A binder at this site has two chemical problems to solve. An exposed β-strand offers backbone amides and carbonyls that need hydrogen-bond partners, while the aliphatic and aromatic side chains around it need nonpolar cover. The target is an alpha/beta hydrolase from Chryseobacterium, possibly a single domain of it.

Target sequence: MKKQIDSLMKKGIKAGNITVVGTSQGGYIAQYVSYYEKNPQLKFVFIGATFKDDSPEKDKNFRLYGRILSITEKSDDGHVPLSQEQRFIRSDIKEFKEIELNTGLNHGFLFKALNDWIIPAKDWASRN

Starting design, a 63-residue minibinder: SKNRILVKSEPSNDKEENKKFFEKVEKIRKKVKASGKGNPVLMIGPAKKERRDSILKFLESFV

This is the structural model for those sequences.
């Protein structure tokens, strides 16, 4: 993923126009993309992806970078709002939005084509 | 400038199912490109059968 992002920027695409969308375990990967790129202009959307006690939370050196939208579902066991996590607090993110859904669908909210997560994610990716 | 949709996924070991899914993704990418809109979007996540409709609907929202 980092190589794909770096290739886009070498072709002249502005970092602020690039969005990485990570769902579930793909959001765990996207958090590491955020950390390894270290670019405050890149955009990220993490959806159902803030797992309790995973390696980004345990690693004191881990930092998030970029412009971040975090979408979580309240009934999604084992997941938490990103804003409550040290991985976020210690990162001092300047452009951040958090949406906590309450659909009752647990992790399965991602199996439904819900505007509740689709529209905010699309809107975030459409920003410059 | 061209829109770019890249989907990085670990959906399954079923090569035929993966091929069909990514063919649909490519069709959407071409529609987004024809629209002349948009910023690059790189999507990472599970693309198993139960998630495919929601993923495709999300990608179609950029058309």
């Amino acid at each position: 993923m980092k190589k794909q992002i770096d290739s886009l920027m070498k072709k002249g695409i502005k970092a602020g126009n690039i969005t990485v969308v990570g769902t579930s375990q793909g959001g765990y990967i996207a958090q590491y993309v955020s950390y390894y790129e270290k670019n405050p202009q890149l955009k990220f959307v993490f959806i159902g992806a803030t797992f309790k006690d995973d390696s980004p939370e345990k690693d004191k050196n881990f930092r998030l970078y970029g412009r971040i939208l975090s979408i979580t579902e309240k009934s999604d066991d084992g997941h938490v709002p990103l804003s409550q996590e040290q991985r976020f607090i210690r990162s001092d993110i300047k452009e951040f939005k958090e949406i906590e859904l309450n659909t009752g669908l647990n992790h399965g909210f991602l199996f439904k084509a819900l505007n509740d997560w689709i529209i905010p994610a699309k809107d975030w990716a459409s920003r410059n | 400038s061209k829109n770019r949709i890249l989907v990085k996924s670990e959906p399954s070991n079923d090569k035929e199912e993966n091929k069909k899914f990514f063919e649909k993704v490519e069709k959407i990418r071409k529609k987004v490109k024809a629209s002349g809109k948009g910023n690059p979007v790189l999507m990472i996540g599970p693309a198993k059968k139960e998630r495919r409709d929601s993923i495709l609907k999300f990608l179609e929202s950029f058309v």

All structures and binding outcomes here are computed, not measured.

At the start, the binder's second strand pairs through P40, L42 and I44 with the backbone of target T19, V21 and T23. Its second helix covers target residues from H107 to A125. Replacements always refer to binder positions.

Trial 1 makes R4H+E10T. R4, on the first strand, grazes target L8 and I13, and loop residue E10 has no stable partner. Modeling suggests that the binder gains affinity, and this variant becomes the current lead. Neither new residue settles against the target, and binder S54 loses contact with target W117, so the contacts do not explain the gain.

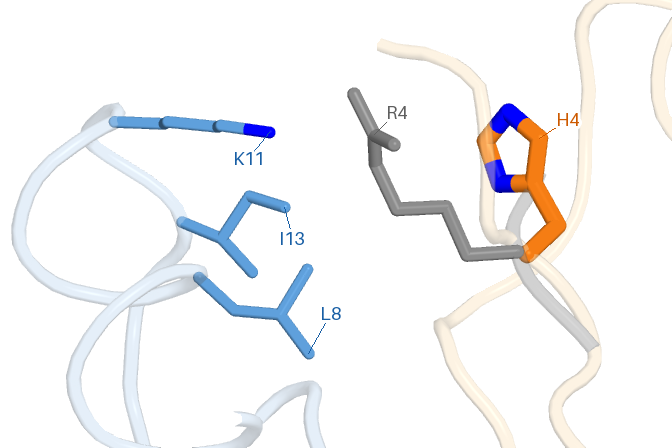
R4H near target L8, K11 and I13, with the old side chain in gray, the new one in orange and target residues in blue. These views use one predicted model apiece and draw its polar contacts as dashes; only those that persist from model to model count as bonds in the text.

Trial 2 makes K15E+R51Y. K15, on the first helix, is off the interface, while R51, on the second, hydrogen-bonds to target H107 and rests against F111. Against the current lead, the variant wins on predicted affinity, and both replacements are kept. E15 stays unengaged, Y51 lies against target L110 and F111, and binder S54 regains target W117. An aromatic ring plausibly suits this nonpolar patch, though its contribution is not isolated.

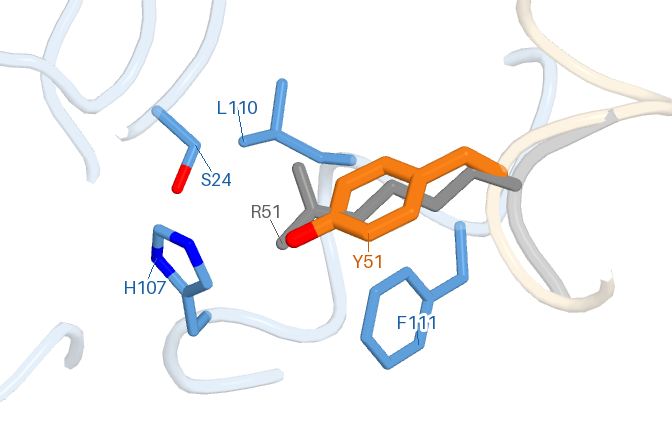
R51Y with target S24, H107, L110 and F111.

Trial 3 makes L42F+S54N. L42 pairs with the target strand and touches target M1; S54 hydrogen-bonds to the backbone of target L110 and touches K112 and W117. The interface is predicted to become much weaker, so the pair is dropped. F42 reaches further, to target Q4, I5, L8, I18 and V20, and N54 adds hydrogen bonds, but binder F58 loses target W117 and I118. The larger side chains may gain their contacts at the expense of the helix's fit.

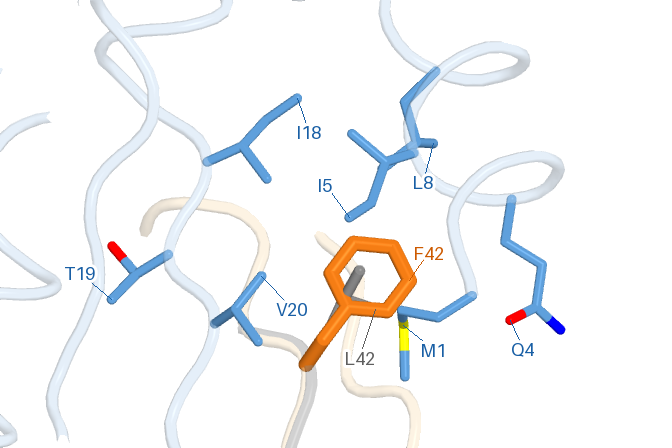
L42F among target M1, Q4, I5, L8, I18 and V20.

Trial 4 makes P40V+L42R. Both old residues pair with the target strand, with P40 also touching target L8 and I13, and L42 touching target M1. Set against the current lead, the variant is a far stronger predicted binder and takes its place.

The binder now sits differently. V40 leaves the interface, R42 only brushes target L8, and the first strand takes over the pairing: binder H4, L6 and K8 bond to the backbone of target N17, T19, V21 and T23. Binder S1 also hydrogen-bonds to target N17. A charged arginine may be hard to bury where the leucine sat, which would favor the new arrangement, but the two replacements are not tested separately.

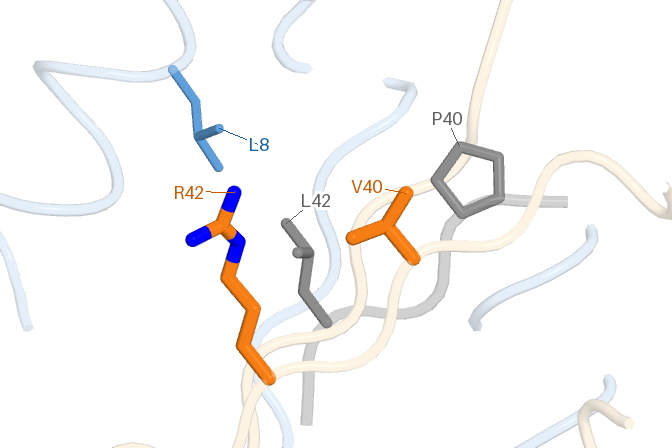
P40V+L42R near target L8, with the old binder overlaid on the new pose.

Trial 5 makes I5V+S61D. I5, on the first strand, lightly contacts target T19, V21 and A125, and S61, on the second helix, makes a backbone hydrogen bond to target K122. The variant is predicted to be a far worse binder than the current lead and is discarded. D61 keeps that bond, but V5 disengages and the binder moves, bringing V40 onto the target strand. Even the light contacts of isoleucine may help hold the first strand in place.

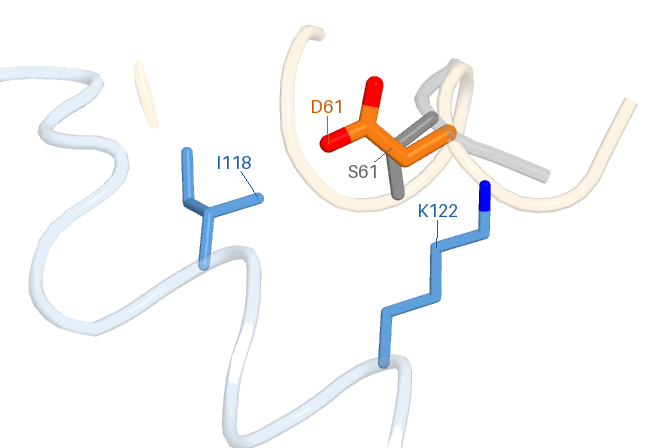
S61D beside target I118 and K122.

Trial 6 changes the binder by L6F+I44A. L6 pairs with target T19 and V21, and I44 leans on target M1 and Q4. What follows is a large predicted impairment of binding, and the current lead stands. F6 touches target Q4 but lacks the backbone bonds, while A44 makes only glancing contacts. Lost strand pairing and reduced nonpolar cover could both contribute.

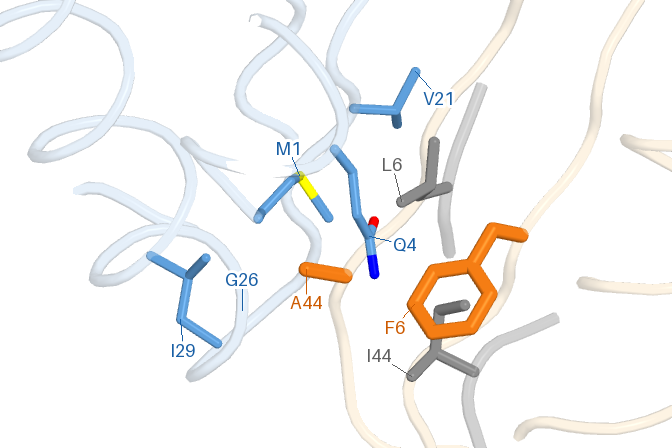
L6F+I44A with target M1, Q4, V21, G26 and I29, the old binder overlaid on the new pose.

Trial 7 makes E50Q+F58I on the second helix. E50 touches target F111, and F58 nestles among target V21, W117, I118, A121 and K122. Modeling suggests a large loss of affinity, so neither replacement is kept. Q50 retains its contact, but I58 reaches only target W117 and I118, and the binder shifts toward second-strand pairing. Isoleucine probably cannot fill the space that the ring spans.

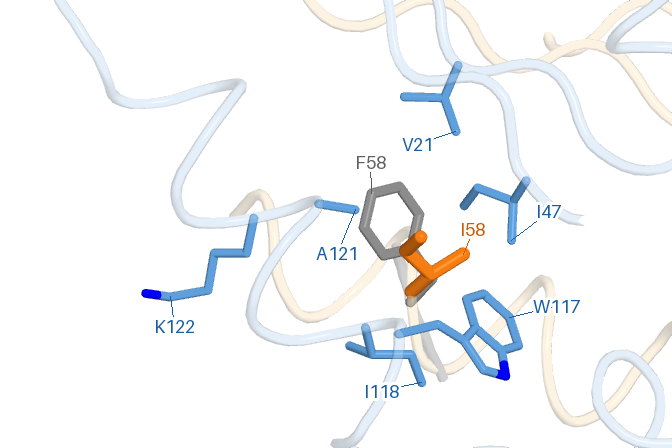
F58I with target V21, W117, I118, A121 and K122.

Trial 8 makes S1M+K57L. The N-terminal S1 hydrogen-bonds to target N17, and K57, on the second helix, touches target A113. Against the current lead, the variant loses heavily on predicted affinity and is set aside. Both new residues keep the same neighbors, but the hydrogen bond is gone, and binder V40 displaces H4 as the backbone partner of target N17. A small polar residue may help secure this end of the strand.

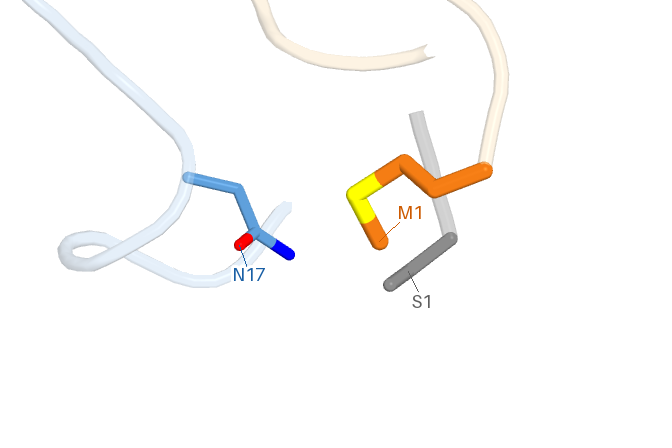
S1M beside target N17.

Trial 9 makes T10E+Y51I. T10 hydrogen-bonds to the backbone of target Q25; Y51 now bonds to target S24 and H107 while covering L110 and F111. The interface is expected to become much weaker, and the current lead stays. E10 has no lasting contact, I51 keeps only target F111, and binder V40 again takes over at target N17. Loosening the loop and helix together may unsettle the arrangement, though neither replacement can be singled out.

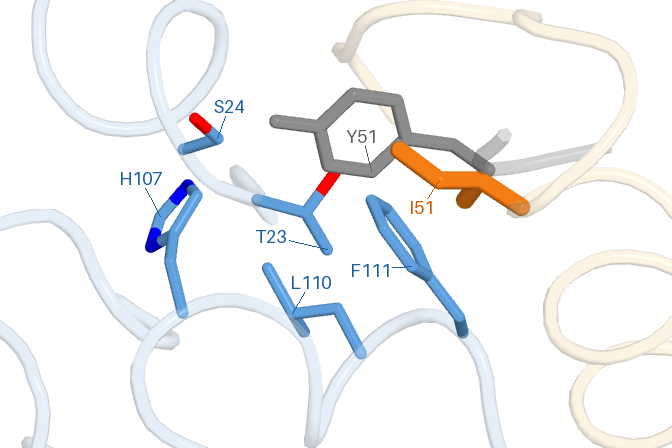
Y51I with target T23, S24, H107, L110 and F111.

Trial 10 makes N3F+T10S. N3, on the first strand, skims target N17, A125 and S126, and T10 both touches and bonds to target Q25. Set against the current lead, the variant is a far weaker predicted binder and is dropped. Neither new residue holds on to the target as the binder repositions. Serine preserves the hydroxyl, so the cause may be the missing threonine methyl, the bulk of phenylalanine, or both.

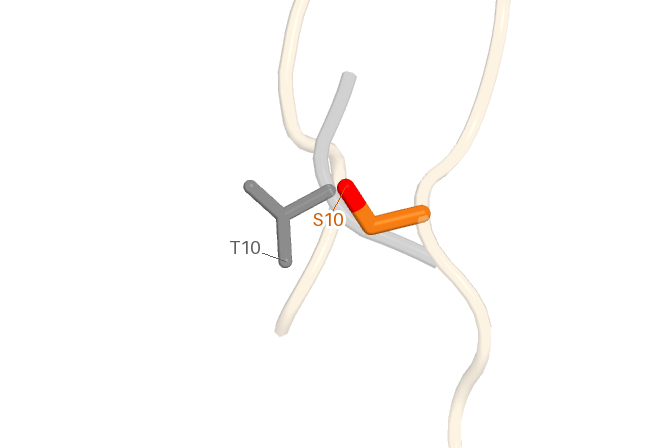
T10S with the old binder overlaid on the new pose and no target residue close enough to draw.

Trial 11 makes H4N+K57F. H4 lies against target L8 and I13 and pairs with N17 and T19; K57 touches target A113. The variant is modeled as a far worse binder than the current lead and is not kept. F57 maintains its contact, but N4 detaches and binder L6 loses its strand pairing. Asparagine probably covers the two aliphatic side chains less well than a histidine ring does.

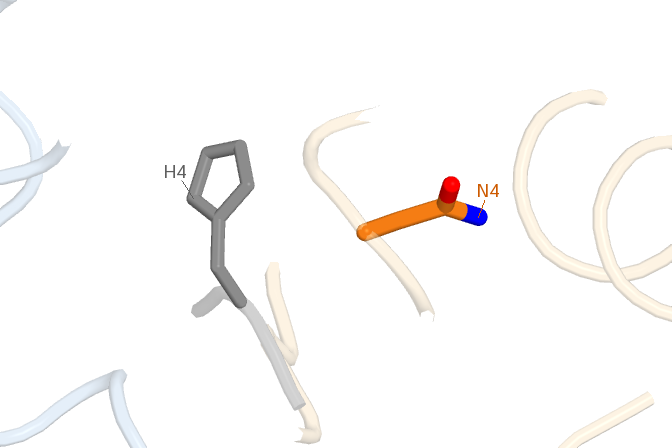
H4N with the old binder overlaid on the new pose and no target residue in drawing range.

Trial 12 changes the binder by K57D+F58I. K57 sits against target A113, and F58 occupies the pocket between target V21 and W117, I118, A121 and K122. The predicted result is a severe impairment, and the current lead remains. D57 still touches target A113, but I58 keeps only target W117, and binder S1 and T10 lose their hydrogen bonds. A second loss with F58I, under a different companion, points to a need for the ring without proving it.

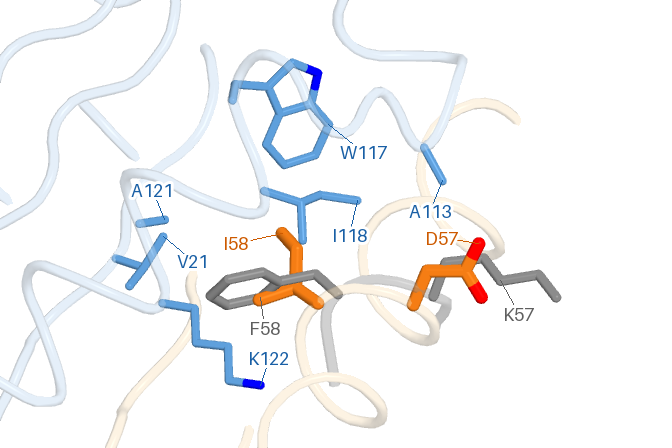
K57D+F58I with target V21, A113, W117, I118, A121 and K122.

Trial 13 makes S1D+I5R. S1 bonds to target N17, and I5 grazes target T19, V21 and A125. Modeling suggests that affinity falls sharply, so the pair is rejected. Both new residues are disengaged, binder H4 loses target L8 and I13, and the second strand resumes pairing. A charge at position 5 likely suits its mostly nonpolar surroundings poorly, and the lost terminal bond may add to the cost.

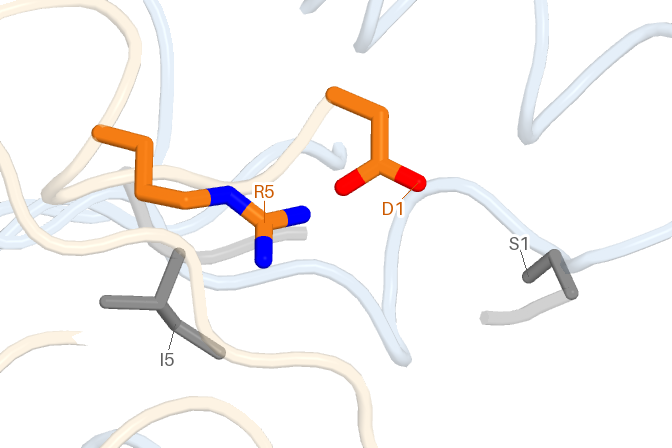
S1D+I5R with the old binder overlaid on the new pose and no target residue near enough to show.

Trial 14 makes L6M+V7G in the middle of the first strand. L6 pairs with target T19 and V21, and V7 brushes target M1 and V21. Against the current lead, the variant loses by a wide margin on predicted affinity and is discarded. Neither new residue stays in contact, and binder V40 returns to the target strand. Exchanging a β-branched residue for flexible glycine plausibly destabilizes the first strand.

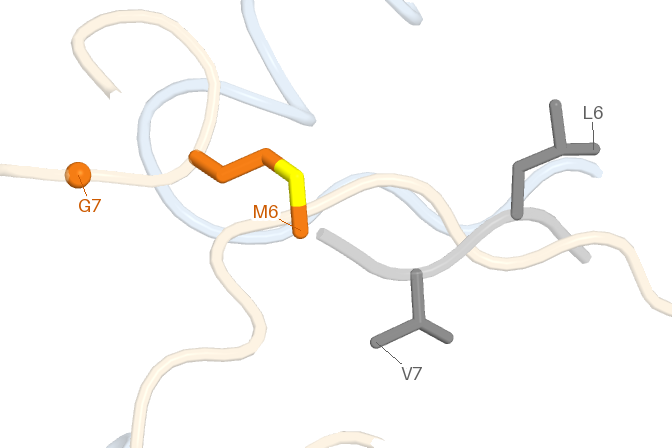
L6M+V7G with the old binder overlaid on the new pose and no target residue close enough to draw.

Trial 15 makes P11S+Y51E. Loop residue P11 touches target Q25, and Y51 engages target S24, H107, L110 and F111. The interface is predicted to become neither appreciably stronger nor weaker, so the current lead is retained. S11 makes a backbone hydrogen bond to target Q25 as binder T10 loses its own. E51 bonds to target T23 and touches F111, which binder K48 now also reaches. The new contacts may roughly offset those lost.

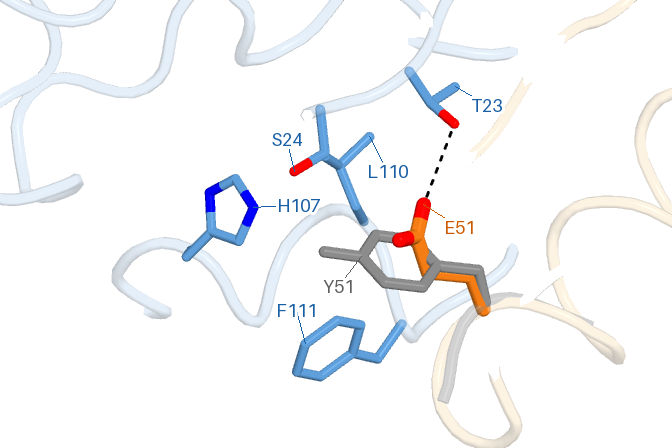
Y51E with target T23, S24, H107, L110 and F111.

Trial 16 makes S1W+P11L, flanking the first strand. S1 bonds to target N17, and P11 rests on target Q25. Set against the current lead, the variant is a much weaker predicted binder and is dropped. W1 lies against target I13 instead, L11 has no stable partner, and binder T10 loses its bond to target Q25. The likely cost is that hydrogen bonds vanish at both ends with none to replace them.

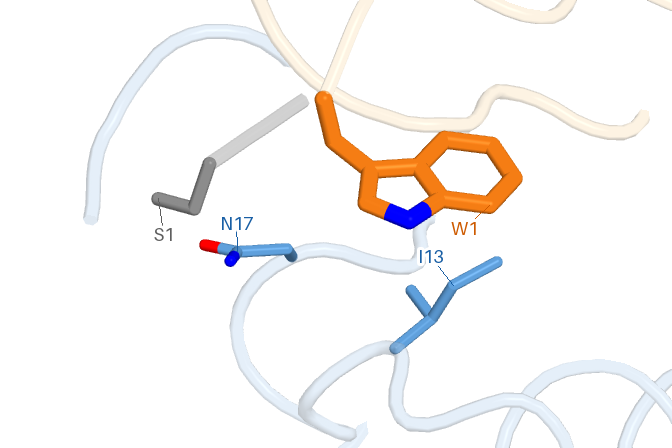
S1W near target I13 and N17.

Trial 17 makes L6E+K8Y. Together, L6 and K8 pair with target T19, V21 and T23, and K8 also lies along target M1, G26 and I29. The variant is predicted to be a far worse binder than the current lead and is set aside. E6 disengages, Y8 touches target M1 and bonds to Q4, and both positions lose their pairing as the binder moves. Glutamate's low strand propensity or tyrosine's bulk could be responsible.

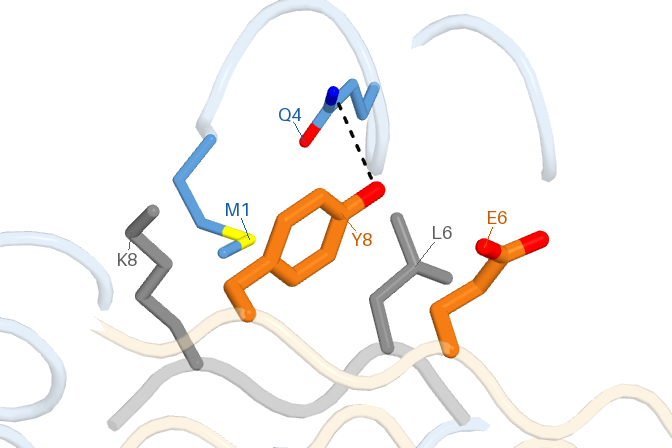
L6E+K8Y with target M1 and Q4, the old binder overlaid on the new pose.

Trial 18 changes the binder by K2E+V7T. K2 has only slight contact with target N17, as V7 does with target M1 and V21. A large predicted impairment follows, and neither replacement is kept. Both contacts fade, and the second strand pairs with the target again. Such light contacts explain little, though a hydroxyl at position 7 may be unwelcome beside nonpolar neighbors.

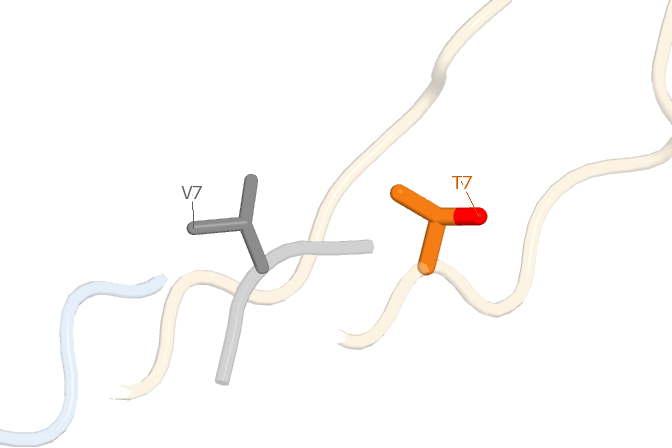
V7T with the old binder overlaid on the new pose and no target residue in drawing range.

The best design overall comes from trial 4 and carries R4H+E10T+K15E+P40V+L42R+R51Y. It is predicted to bind far better than the starting design, and its interface is modeled with confidence.

Final sequence: SKNHILVKSTPSNDEEENKKFFEKVEKIRKKVKASGKGNVVRMIGPAKKEYRDSILKFLESFV

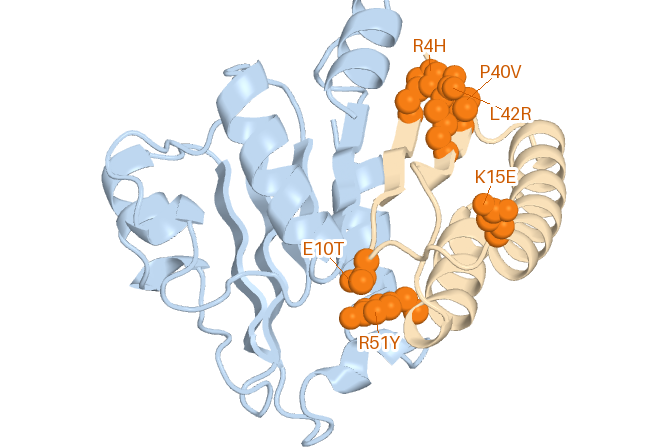
The whole final complex, with the target in pale blue, the binder in pale orange and side chains that differ from the start as orange spheres.

The predictions favor a binder whose first strand pairs, through positions 4, 6 and 8, with the target backbone from N17 to T23. That strand does best with histidine at 4 against target L8 and I13, aliphatic residues at 5 to 7, and lysine's long chain at 8. Serine at 1 and a loop that hydrogen-bonds near target T23 and Q25 appear to secure its ends. On the second strand, valine at 40 with arginine at 42 favors this arrangement, and isoleucine at 44 covers target M1 and Q4.

On the second helix, the predictions favor phenylalanine at 58 in the pocket by target V21 and W117, supported by binder S54 and F62. Position 51 is more permissive, accepting tyrosine or, alongside P11S, glutamate. Because replacements come in pairs, the things to avoid are inferences: a smaller side chain at 58, bulky residues at the N-terminus, and glycine, polar or charged residues at positions 5 to 7. Extra local contacts are not favored when they cost the strand its pairing or the helix its fit.